# Designing a minibinder against an AB hydrolase-1 domain-containing protein

The target was a bacterial AB hydrolase-1 domain-containing protein.

Target sequence: MIEQKVKFNSDGFALDGAFFIDESNNDPRLPIVIVCSGFTGLKNIHPERFARALTPKGFTTFGFDYRGFCASEGPHEKVLLEEQVRDIANAVAFVSRRAGEEGRKIVLAGWGMAGGLILDAFKLNAQVAALVAMNGFYDAKRVQKALRGERGWEEFLAFVQDERCRLSQGGEARGIDPFDIYPLDPVSREYVDNVLRKNPDYGLTSDLNFADSLLAFNPEANLLGFERTPLLIAHGAENALHPLEEPRSLHAKYPGPKELFLLQGGGHTEWMLDEHPLFIEFSGKVAEWIKANC

Starting binder: DDDDDAEVQRWLRNSKNAIAMFQVVRLVAEALESGGTVDDVLSALDLDDPEQRRLARLLARMLWRLAKEKGITTAEEFYRRYGGFAF

In silico complex, binder last:
Amino acid sequence: MIEQKVKFNSDGFALDGAFFIDESNNDPRLPIVIVCSGFTGLKNIHPERFARALTPKGFTTFGFDYRGFCASEGPHEKVLLEEQVRDIANAVAFVSRRAGEEGRKIVLAGWGMAGGLILDAFKLNAQVAALVAMNGFYDAKRVQKALRGERGWEEFLAFVQDERCRLSQGGEARGIDPFDIYPLDPVSREYVDNVLRKNPDYGLTSDLNFADSLLAFNPEANLLGFERTPLLIAHGAENALHPLEEPRSLHAKYPGPKELFLLQGGGHTEWMLDEHPLFIEFSGKVAEWIKANC
Amino acid sequence: DDDDDAEVQRWLRNSKNAIAMFQVVRLVAEALESGGTVDDVLSALDLDDPEQRRLARLLARMLWRLAKEKGITTAEEFYRRYGGFAF
């Protein structure tokens, strides 16, 4: 597998991206698959992992770092979902030139939070033939209520209101642990504490703007314009971070061609290893679905 | 050993084993970064359940073998294949 490093412009920021190709297996009749990172947007993890699974099957894939992450320009460690949506839409626009020159379609795939971000990105740029939403969530308030419970949800809302009041009265801006804003199930907490935080590229702070951006995030609320675009909703059946209500609600509301695939035995991220049997099953299903629907 | 790999593969299909698996991933990454050995990983495992500890040791040997076969020598490089983000 070779990596063709590129940069593209998103809202005046130069973002670091790459095309991934297996020269031995490349099939120019297959689409280019854009694989979008989840929450932290850390460099070269999920996009490259899917590249290693998909390129031997003949796909070209594309991955990139969101603004402010790794080699990409922008404010460091600032997560605003609307800005990441724009980075995805601009990645589609960038890839569209190469896709057009090669006579290839584009598939837009998103992991975790990006499972929902790609829906909002499609509303900005519809130059894709199909969508793949992977372990995502589609109504942030619904997920937050489910993760926190009723009391925890009320406490979180009070925290957000208190922070807004403090800042509006001239309080100093301060960093907030992003996982105080996005609560973790025990498995995901273990992963964060023992794997993610050991990565030197990991960003450690956020702010009230992330909380506001997340609480406003509801890509399934308006699905006008999706009537002709196939969607695969692929989800770990044991996912305790993004409950099954999320993929089931999106599937019920989605107006276009659709499939719901539940990965039996899979949680959120523990199976994201190249040789993991659930990752092999999941990436195989994604590849087969793309071939059948593009 | 093929029987050990098959047993590890079955164990991995159950998300309840994720915490043990994440401990193994971290310890392998640390040992690679420090120029250690698989024995450093095996010595550092902190799991109370004997069956979990046995399977975690098998996974550690499998991941160490795979890392060496692929020429992986840093924690960063290891996490790119064997670590993920929570979201």
């Amino acid at each position: 597998m070779i990596e063709q490093k590129v940069k593209f412009n998103s809202d005046g920021f130069a973002l670091d991206g790459a095309f991934f190709i297996d020269e031995s297996n490349n099939d120019p009749r297959l689409p280019i698959v854009i694989v979008c990172s989840g929450f932290t947007g850390l460099k070269n993890i999920h996009p490259e992992r899917f590249a290693r699974a998909l390129t031997p099957k003949g796909f070209t894939t594309f991955g990139f770092d969101y603004r402010g992450f790794c080699a990409s320009e922008g404010p460091h460690e600032k997560v605003l979902l609307e800005e990441q949506v724009r980075d995805i839409a601009n990645a589609v626009a960038f890839v569209s030139r190469r896709a057009g020159e090669e006579g290839r379609k584009i598939v837009l795939a998103g992991w975790g939070m990006a499972g929902g971000l790609i829906l909002d990105a499609f509303k900005l740029n519809a130059q894709v033939a199909a969508l793949v939403a992977m372990n995502g969530f589609y109504d942030a308030k619904r997920v937050q209520k489910a993760l926190r419970g009723e009391r925890g949800w009320e406490e979180f809302l009070a925290f957000v209101q208190d922070e807004r009041c403090r800042l509006s009265q001239g309080g100093e801006a301060r960093g907030i642990d992003p996982f105080d804003i996005y609560p973790l199930d025990p498995v995901s907490r273990e992963y964060v504490d023992n794997v993610l935080r050991k990565n030197p590229d990991y960003g450690l702070t956020s702010d009230l703007n992330f909380a506001d951006s997340l609480l406003a995030f509801n890509p399934e609320a308006n699905l006008l314009g999706f009537e002709r675009t196939p969607l695969l909703i692929a989800h770990g059946a044991e996912n305790a971070l993004h409950p099954l209500e999320e993929p089931r609600s999106l599937h019920a509301k989605y107006p276009g061609p659709k499939e719901l695939f539940l990965l039996q035995g899979g949680g959120h991220t523990e199976w994201m290893l190249d040789e993991h049997p659930l990752f092999i099953e999941f990436s195989g299903k994604v590849a087969e679905w793309i071939k059948a629907n593009c | 050993d093929d029987d050990d790999d098959a047993e590890v593969q079955r164990w991995l299909r159950n998300s309840k084993n994720a915490i043990a698996m994440f401990q193994v991933v971290r310890l392998v990454a640390e040992a690679l970064e420090s120029g250690g050995t698989v024995d450093d990983v095996l010595s550092a495992l902190d799991l109370d359940d004997p069956e979990q500890r046995r399977l975690a040791r098998l996974l550690a040997r499998m991941l160490w073998r795979l890392a060496k076969e692929k020429g992986i020598t840093t924690a960063e490089e290891f996490y790119r294949r064997y670590g993920g983000f929570a979201f």

All structures and outcomes here were computed predictions, not laboratory measurements.

## The helical face and the C-terminal loop

Variant 1 combined R13A in the binder's first helix with A86R in its C-terminal loop, and was a far poorer predicted binder than the starting design. Arg13 had formed a salt bridge with target Glu281, while the backbone of Ala86 had hydrogen-bonded to target His268. The variant could not be placed reliably on the target, so a lost charge pair and a crowded loop were only possible explanations.

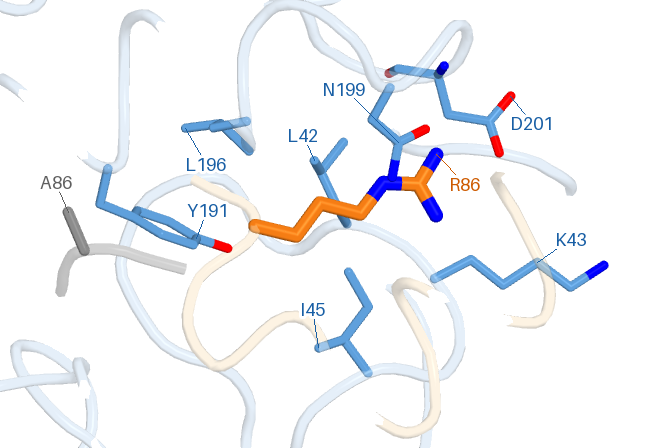
A86R laid onto the earlier design's pose near target Ile45, Tyr191 and Leu196, with the old side chain gray, the new one orange and target residues blue. These views use one predicted model apiece and draw its polar contacts as dashes; a bond that most other predictions lack is treated as absent in the text.

Variant 2 made two loop mutations, F85M and A86G, and was expected to bind about as well as the start. Phe85 had rested against target His46 and Leu196, whereas Met85 lay against Ser188, Tyr191 and Thr269. At binder position 86, backbone hydrogen bonding moved from target His268 to His46 and Trp111. The loop apparently found a comparable arrangement, and neither mutation was kept.

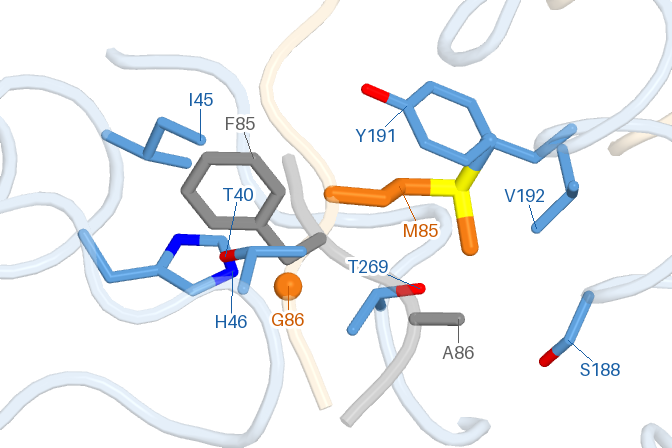
F85M and A86G with target His46, Ser188, Tyr191 and Thr269.

With R13H, F22Y and R80K, in helices 1, 2 and 5, variant 3 was expected to be a much weaker binder than the start. The binder's Arg13 and Arg80 had paired with target Glu281 and Glu48, and Phe22 had nestled against target Val187, Glu190, Tyr191 and Glu270. Weakened salt bridges or a poorly accommodated hydroxyl might have contributed, but no trustworthy complex emerged to distinguish them.

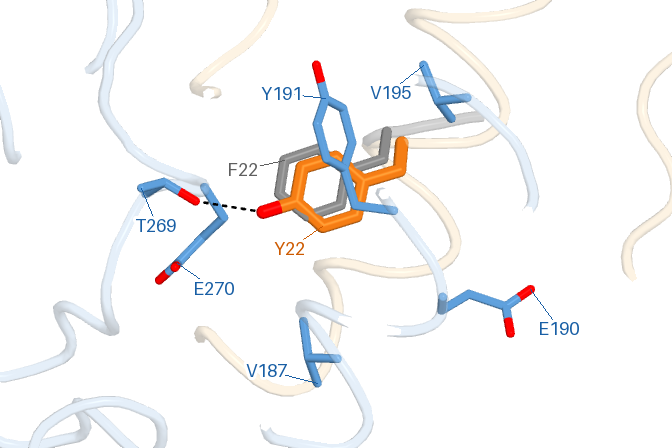
F22Y with target Val187, Glu190, Tyr191 and Glu270.

Variant 4 carried L12S, R26K and K70H, in helices 1, 2 and 4, and was a far poorer predicted binder. Leu12 had covered target His276 and Pro277, Arg26 had lain along target Asn194 and Lys198, and Lys70 had paired with target Glu275. Serine offers little nonpolar surface and histidine is mostly uncharged, but with the variant's placement uncertain, the cause stayed unresolved.

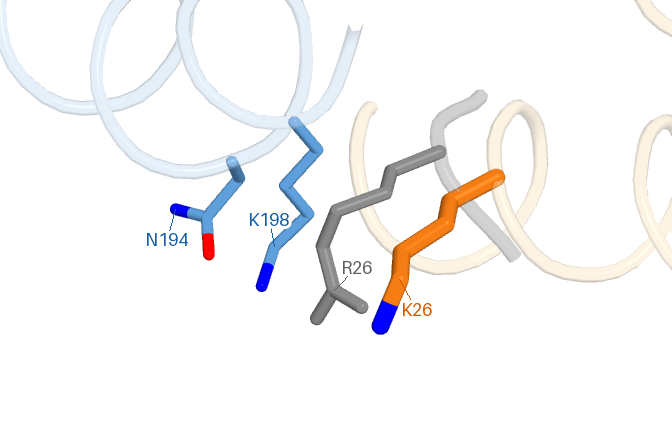
R26K beside target Asn194 and Lys198.

Y82Q in helix 5 and F85Y in the loop left variant 5 about level with the start as a predicted binder. Tyr82 had packed against target Leu273 and hydrogen-bonded to Glu275; Gln82 only grazed them. Tyr85 still reached target Leu196 and exchanged His46 for Ile45. Binder Arg81 also lost its salt bridge to target Asp274, and the contacts did not explain why these losses cost so little. The starting design remained the running best.

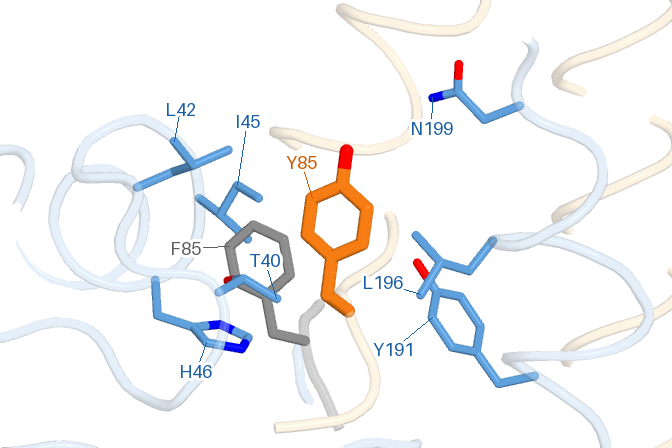
F85Y with target Ile45, His46, Tyr191 and Leu196.

## The loop's pocket and helix 2

Variant 6 changed only the binder's last residue, through F87I, and was expected to be a much stronger binder. Ile87 kept the packing against target Phe39, Phe179 and Tyr182 but gave up Leu184 and Leu241. Its backbone, still hydrogen-bonded to that of target Phe39, now bonded to Met113 as well. Nearby, binder Phe85 gained contact with target Phe179 and Leu184. The smaller, branched side chain probably let the loop settle more comfortably into this aromatic pocket. This variant became the running best.

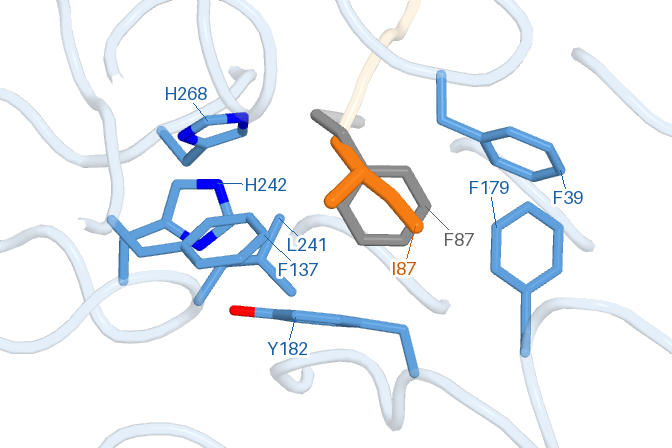
F87I with target Phe39, Phe179, Tyr182 and Leu241.

Variant 7 added S15R in helix 2 and G84N and A86G in the loop, giving a better predicted binder. Ser15 had scarcely reached the target, whereas the long, positive Arg15 formed salt bridges with target Asp185 and Glu270. Gly84 had offered a backbone hydrogen bond to target Tyr191; Asn84 instead bonded to target Asn44 and Arg49 and touched Ile45. Gly86 bonded to target Tyr191 in place of alanine's partners, Trp111 and His268.

The binder also shifted on the target. Charge pairing was a plausible source of the gain, although no mutation was tested alone. All three were carried forward.

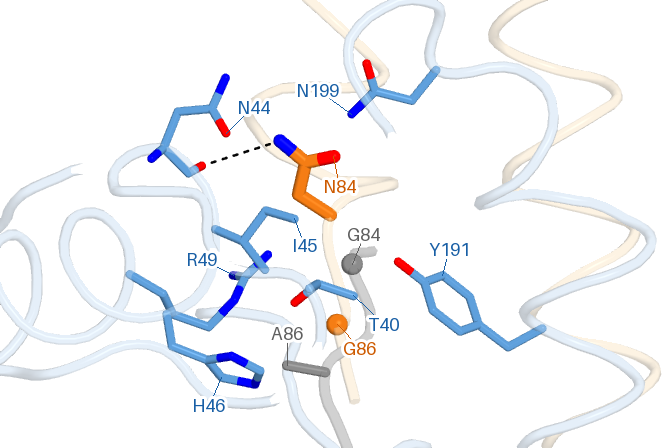
A86G and G84N with target Asn44, Ile45, Arg49 and Tyr191.

In variant 8, the loop mutation F85M made no appreciable difference to predicted binding. In the shifted pose, Phe85 had packed against target Tyr191, Thr269, Glu270, Met272 and Leu273. Met85 retained the Tyr191 and Met272 contacts and added a backbone hydrogen bond to Tyr191. As in variant 2, a flexible hydrophobic side chain seemed an adequate substitute for the ring. The running best kept Phe85.

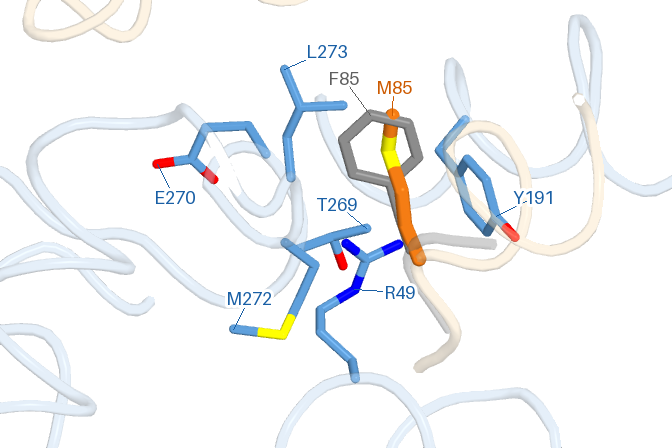
F85M with target Tyr191, Thr269, Met272 and Leu273.

Variant 9 paired L66K in helix 4 with G86N in the loop and was expected to be a far weaker binder than the running best. Lys66 added a salt bridge to target Glu275, which leucine had simply touched. Asn86 lost glycine's bond to target Tyr191, packing instead against His46 and Trp111 and bonding to Gly38 and His268. Elsewhere, binder Arg15 and Arg80 lost salt bridges to target Asp185 and Glu3, and binder Asn84 lost its bond to target Asn44.

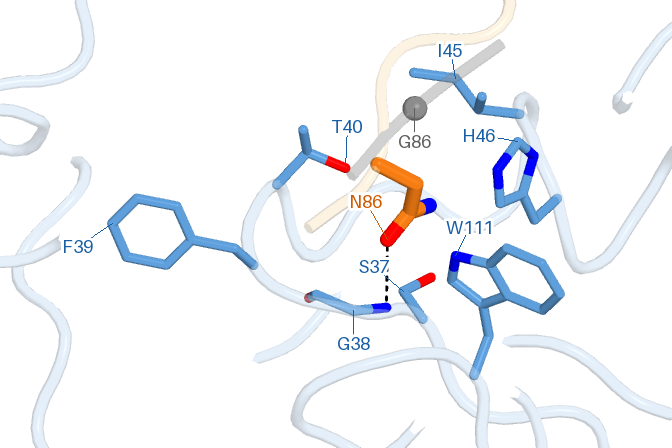
G86N with target Gly38, His46 and Trp111.

Variant 10 tested G86N alone and was also a much poorer predicted binder. Asn86 lay against target His46, the bond to Tyr191 disappeared, and the same contacts of binder Arg15, Arg80 and Asn84 were lost. G86N was therefore sufficient for a large decline without L66K. A larger side chain here probably displaced the loop and disturbed distant contacts. Gly86 was retained.

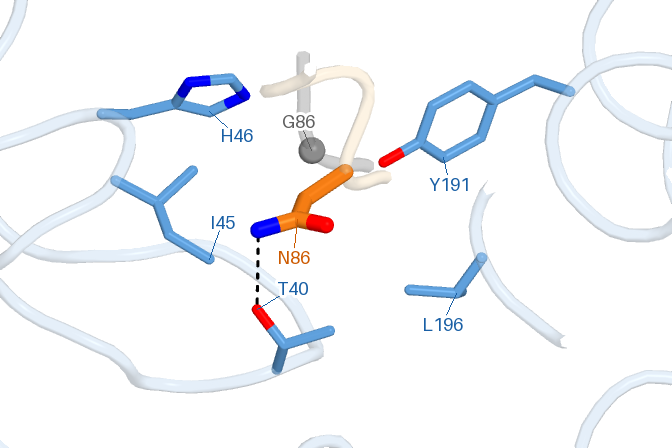
G86N with target Ile45, His46 and Tyr191.

M21E, in helix 2, made variant 11 a poorer predicted binder. Met21 had packed against target Glu270, but Glu21 made only glancing contact there, and binder Arg13 drew away from target Leu278. Replacing a nonpolar side chain with a carboxylate beside another carboxylate likely exchanged useful packing for repulsion. Variant 7 remained the running best.

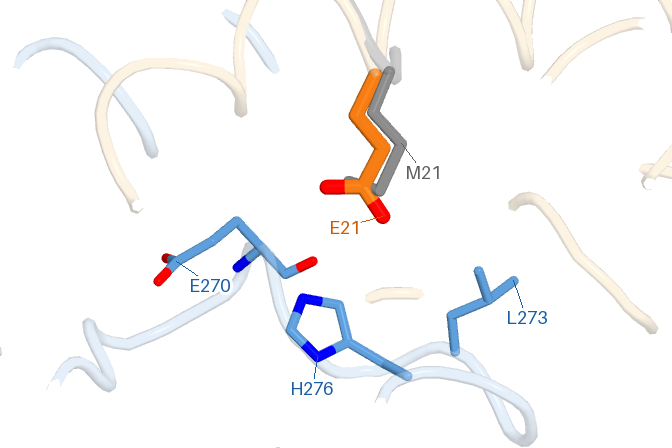
M21E near target Glu270, Leu273 and His276.

## Helix 1 and the other contact helices

Variant 12 introduced Q9L in helix 1 and Y79R in helix 5, and was expected to be a stronger binder. Gln9 had hydrogen-bonded to the backbone of target Glu275; Leu9 packed against that residue and Pro277, whose ring suits a nonpolar partner. Arg79 contacted target Asn199, where tyrosine had met Val195. Binder Met21 also regained target Leu273, and binder Arg26 bonded to the backbone of target Asn194. Either mutation could have supplied the benefit, and both entered the running best.

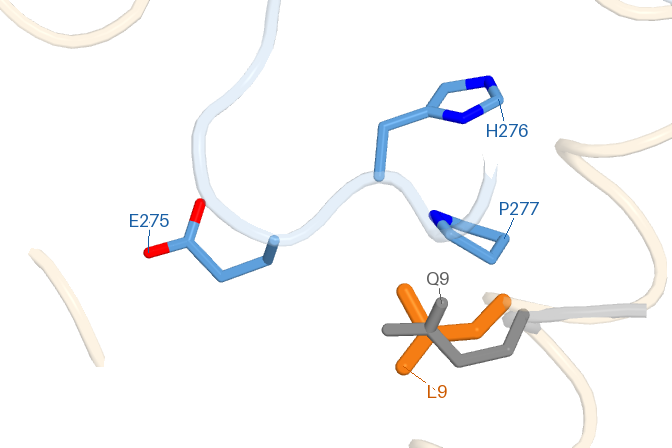
Q9L beside target Glu275, His276 and Pro277.

Two helix 1 mutations, L9Y and R13F, made variant 13 a poorer predicted binder. Tyr9 touched the same target residues as leucine had. Phe13 lay against target Pro277 and Leu278 but could not replace arginine's salt bridge to Glu281, and binder Met21 lost target Leu273. The missing charge pair was a reasonable explanation, though tyrosine's bulk may also have mattered. Both mutations were discarded.

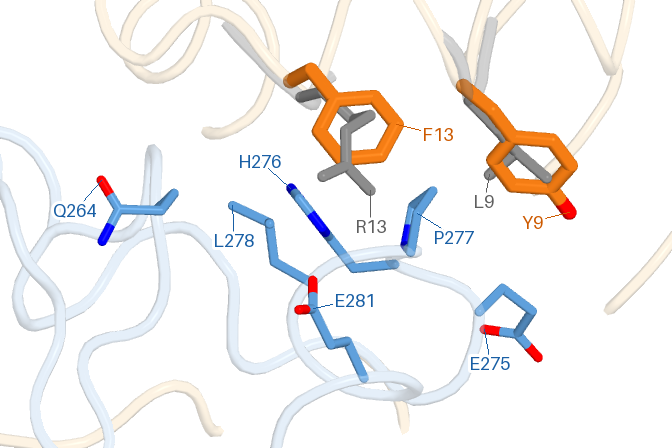
R13F and L9Y with target Glu275, Pro277, Leu278 and Glu281.

Variant 14, with L9D in helix 1 and R15T in helix 2, was expected to be a weaker binder than the running best. Asp9 kept contact with target Pro277 but lost Glu275, a residue of like charge. Thr15 still touched target Glu270, without arginine's salt bridges to it and Asp185. Both mutations plausibly suited this acidic surface less well, even though binder Lys70 regained its pairing with target Glu275. Neither was kept.

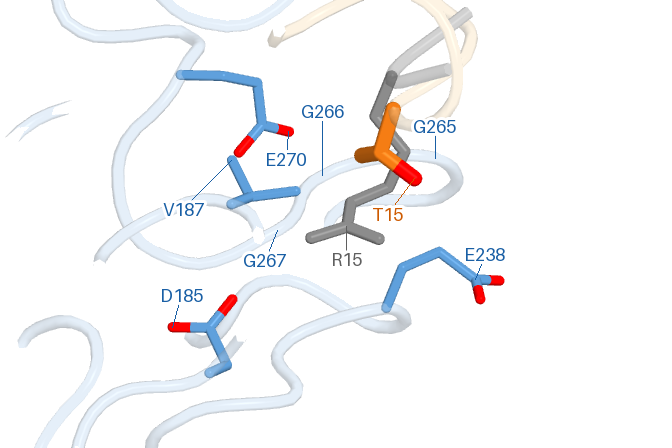
R15T with target Asp185, Glu238 and Glu270.

## The whole interface

The best design overall was variant 12, carrying Q9L, S15R, Y79R, G84N, A86G and F87I. It was a far better predicted binder than the start, with a confidently modelled interface.

Final binder: DDDDDAEVLRWLRNRKNAIAMFQVVRLVAEALESGGTVDDVLSALDLDDPEQRRLARLLARMLWRLAKEKGITTAEEFRRRYGNFGI

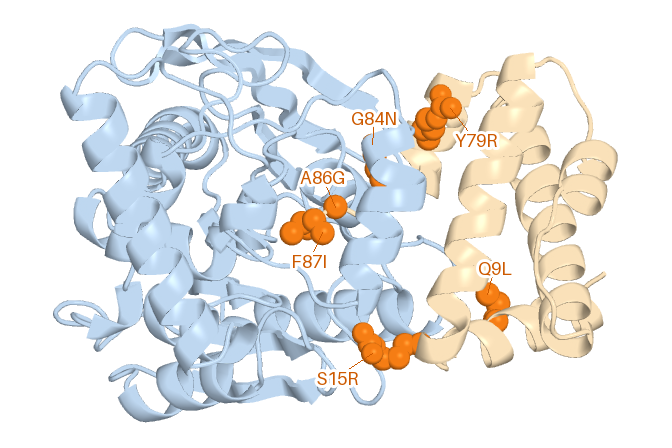
The final complex, with the target pale blue, the binder pale orange and side chains that differ from the start as orange spheres.

In the binder's loop, the predictions favored isoleucine over phenylalanine at position 87, beside target Phe39, and a small residue, glycine or alanine, at 86. Position 85 tolerated phenylalanine or methionine, while Asn84 supplied hydrogen bonds as part of a favorable combination.

Along the binder's helices, they favored arginines at 13, 15 and 80 facing the target's carboxylates, with nonpolar packing from Leu9, Leu12, Met21 and Phe22. Except for Met21, these preferences rested on combined mutations and were less certain. The predictions argued against enlarging position 86, removing those arginine salt bridges, or placing acidic side chains near target Glu270 and Glu275.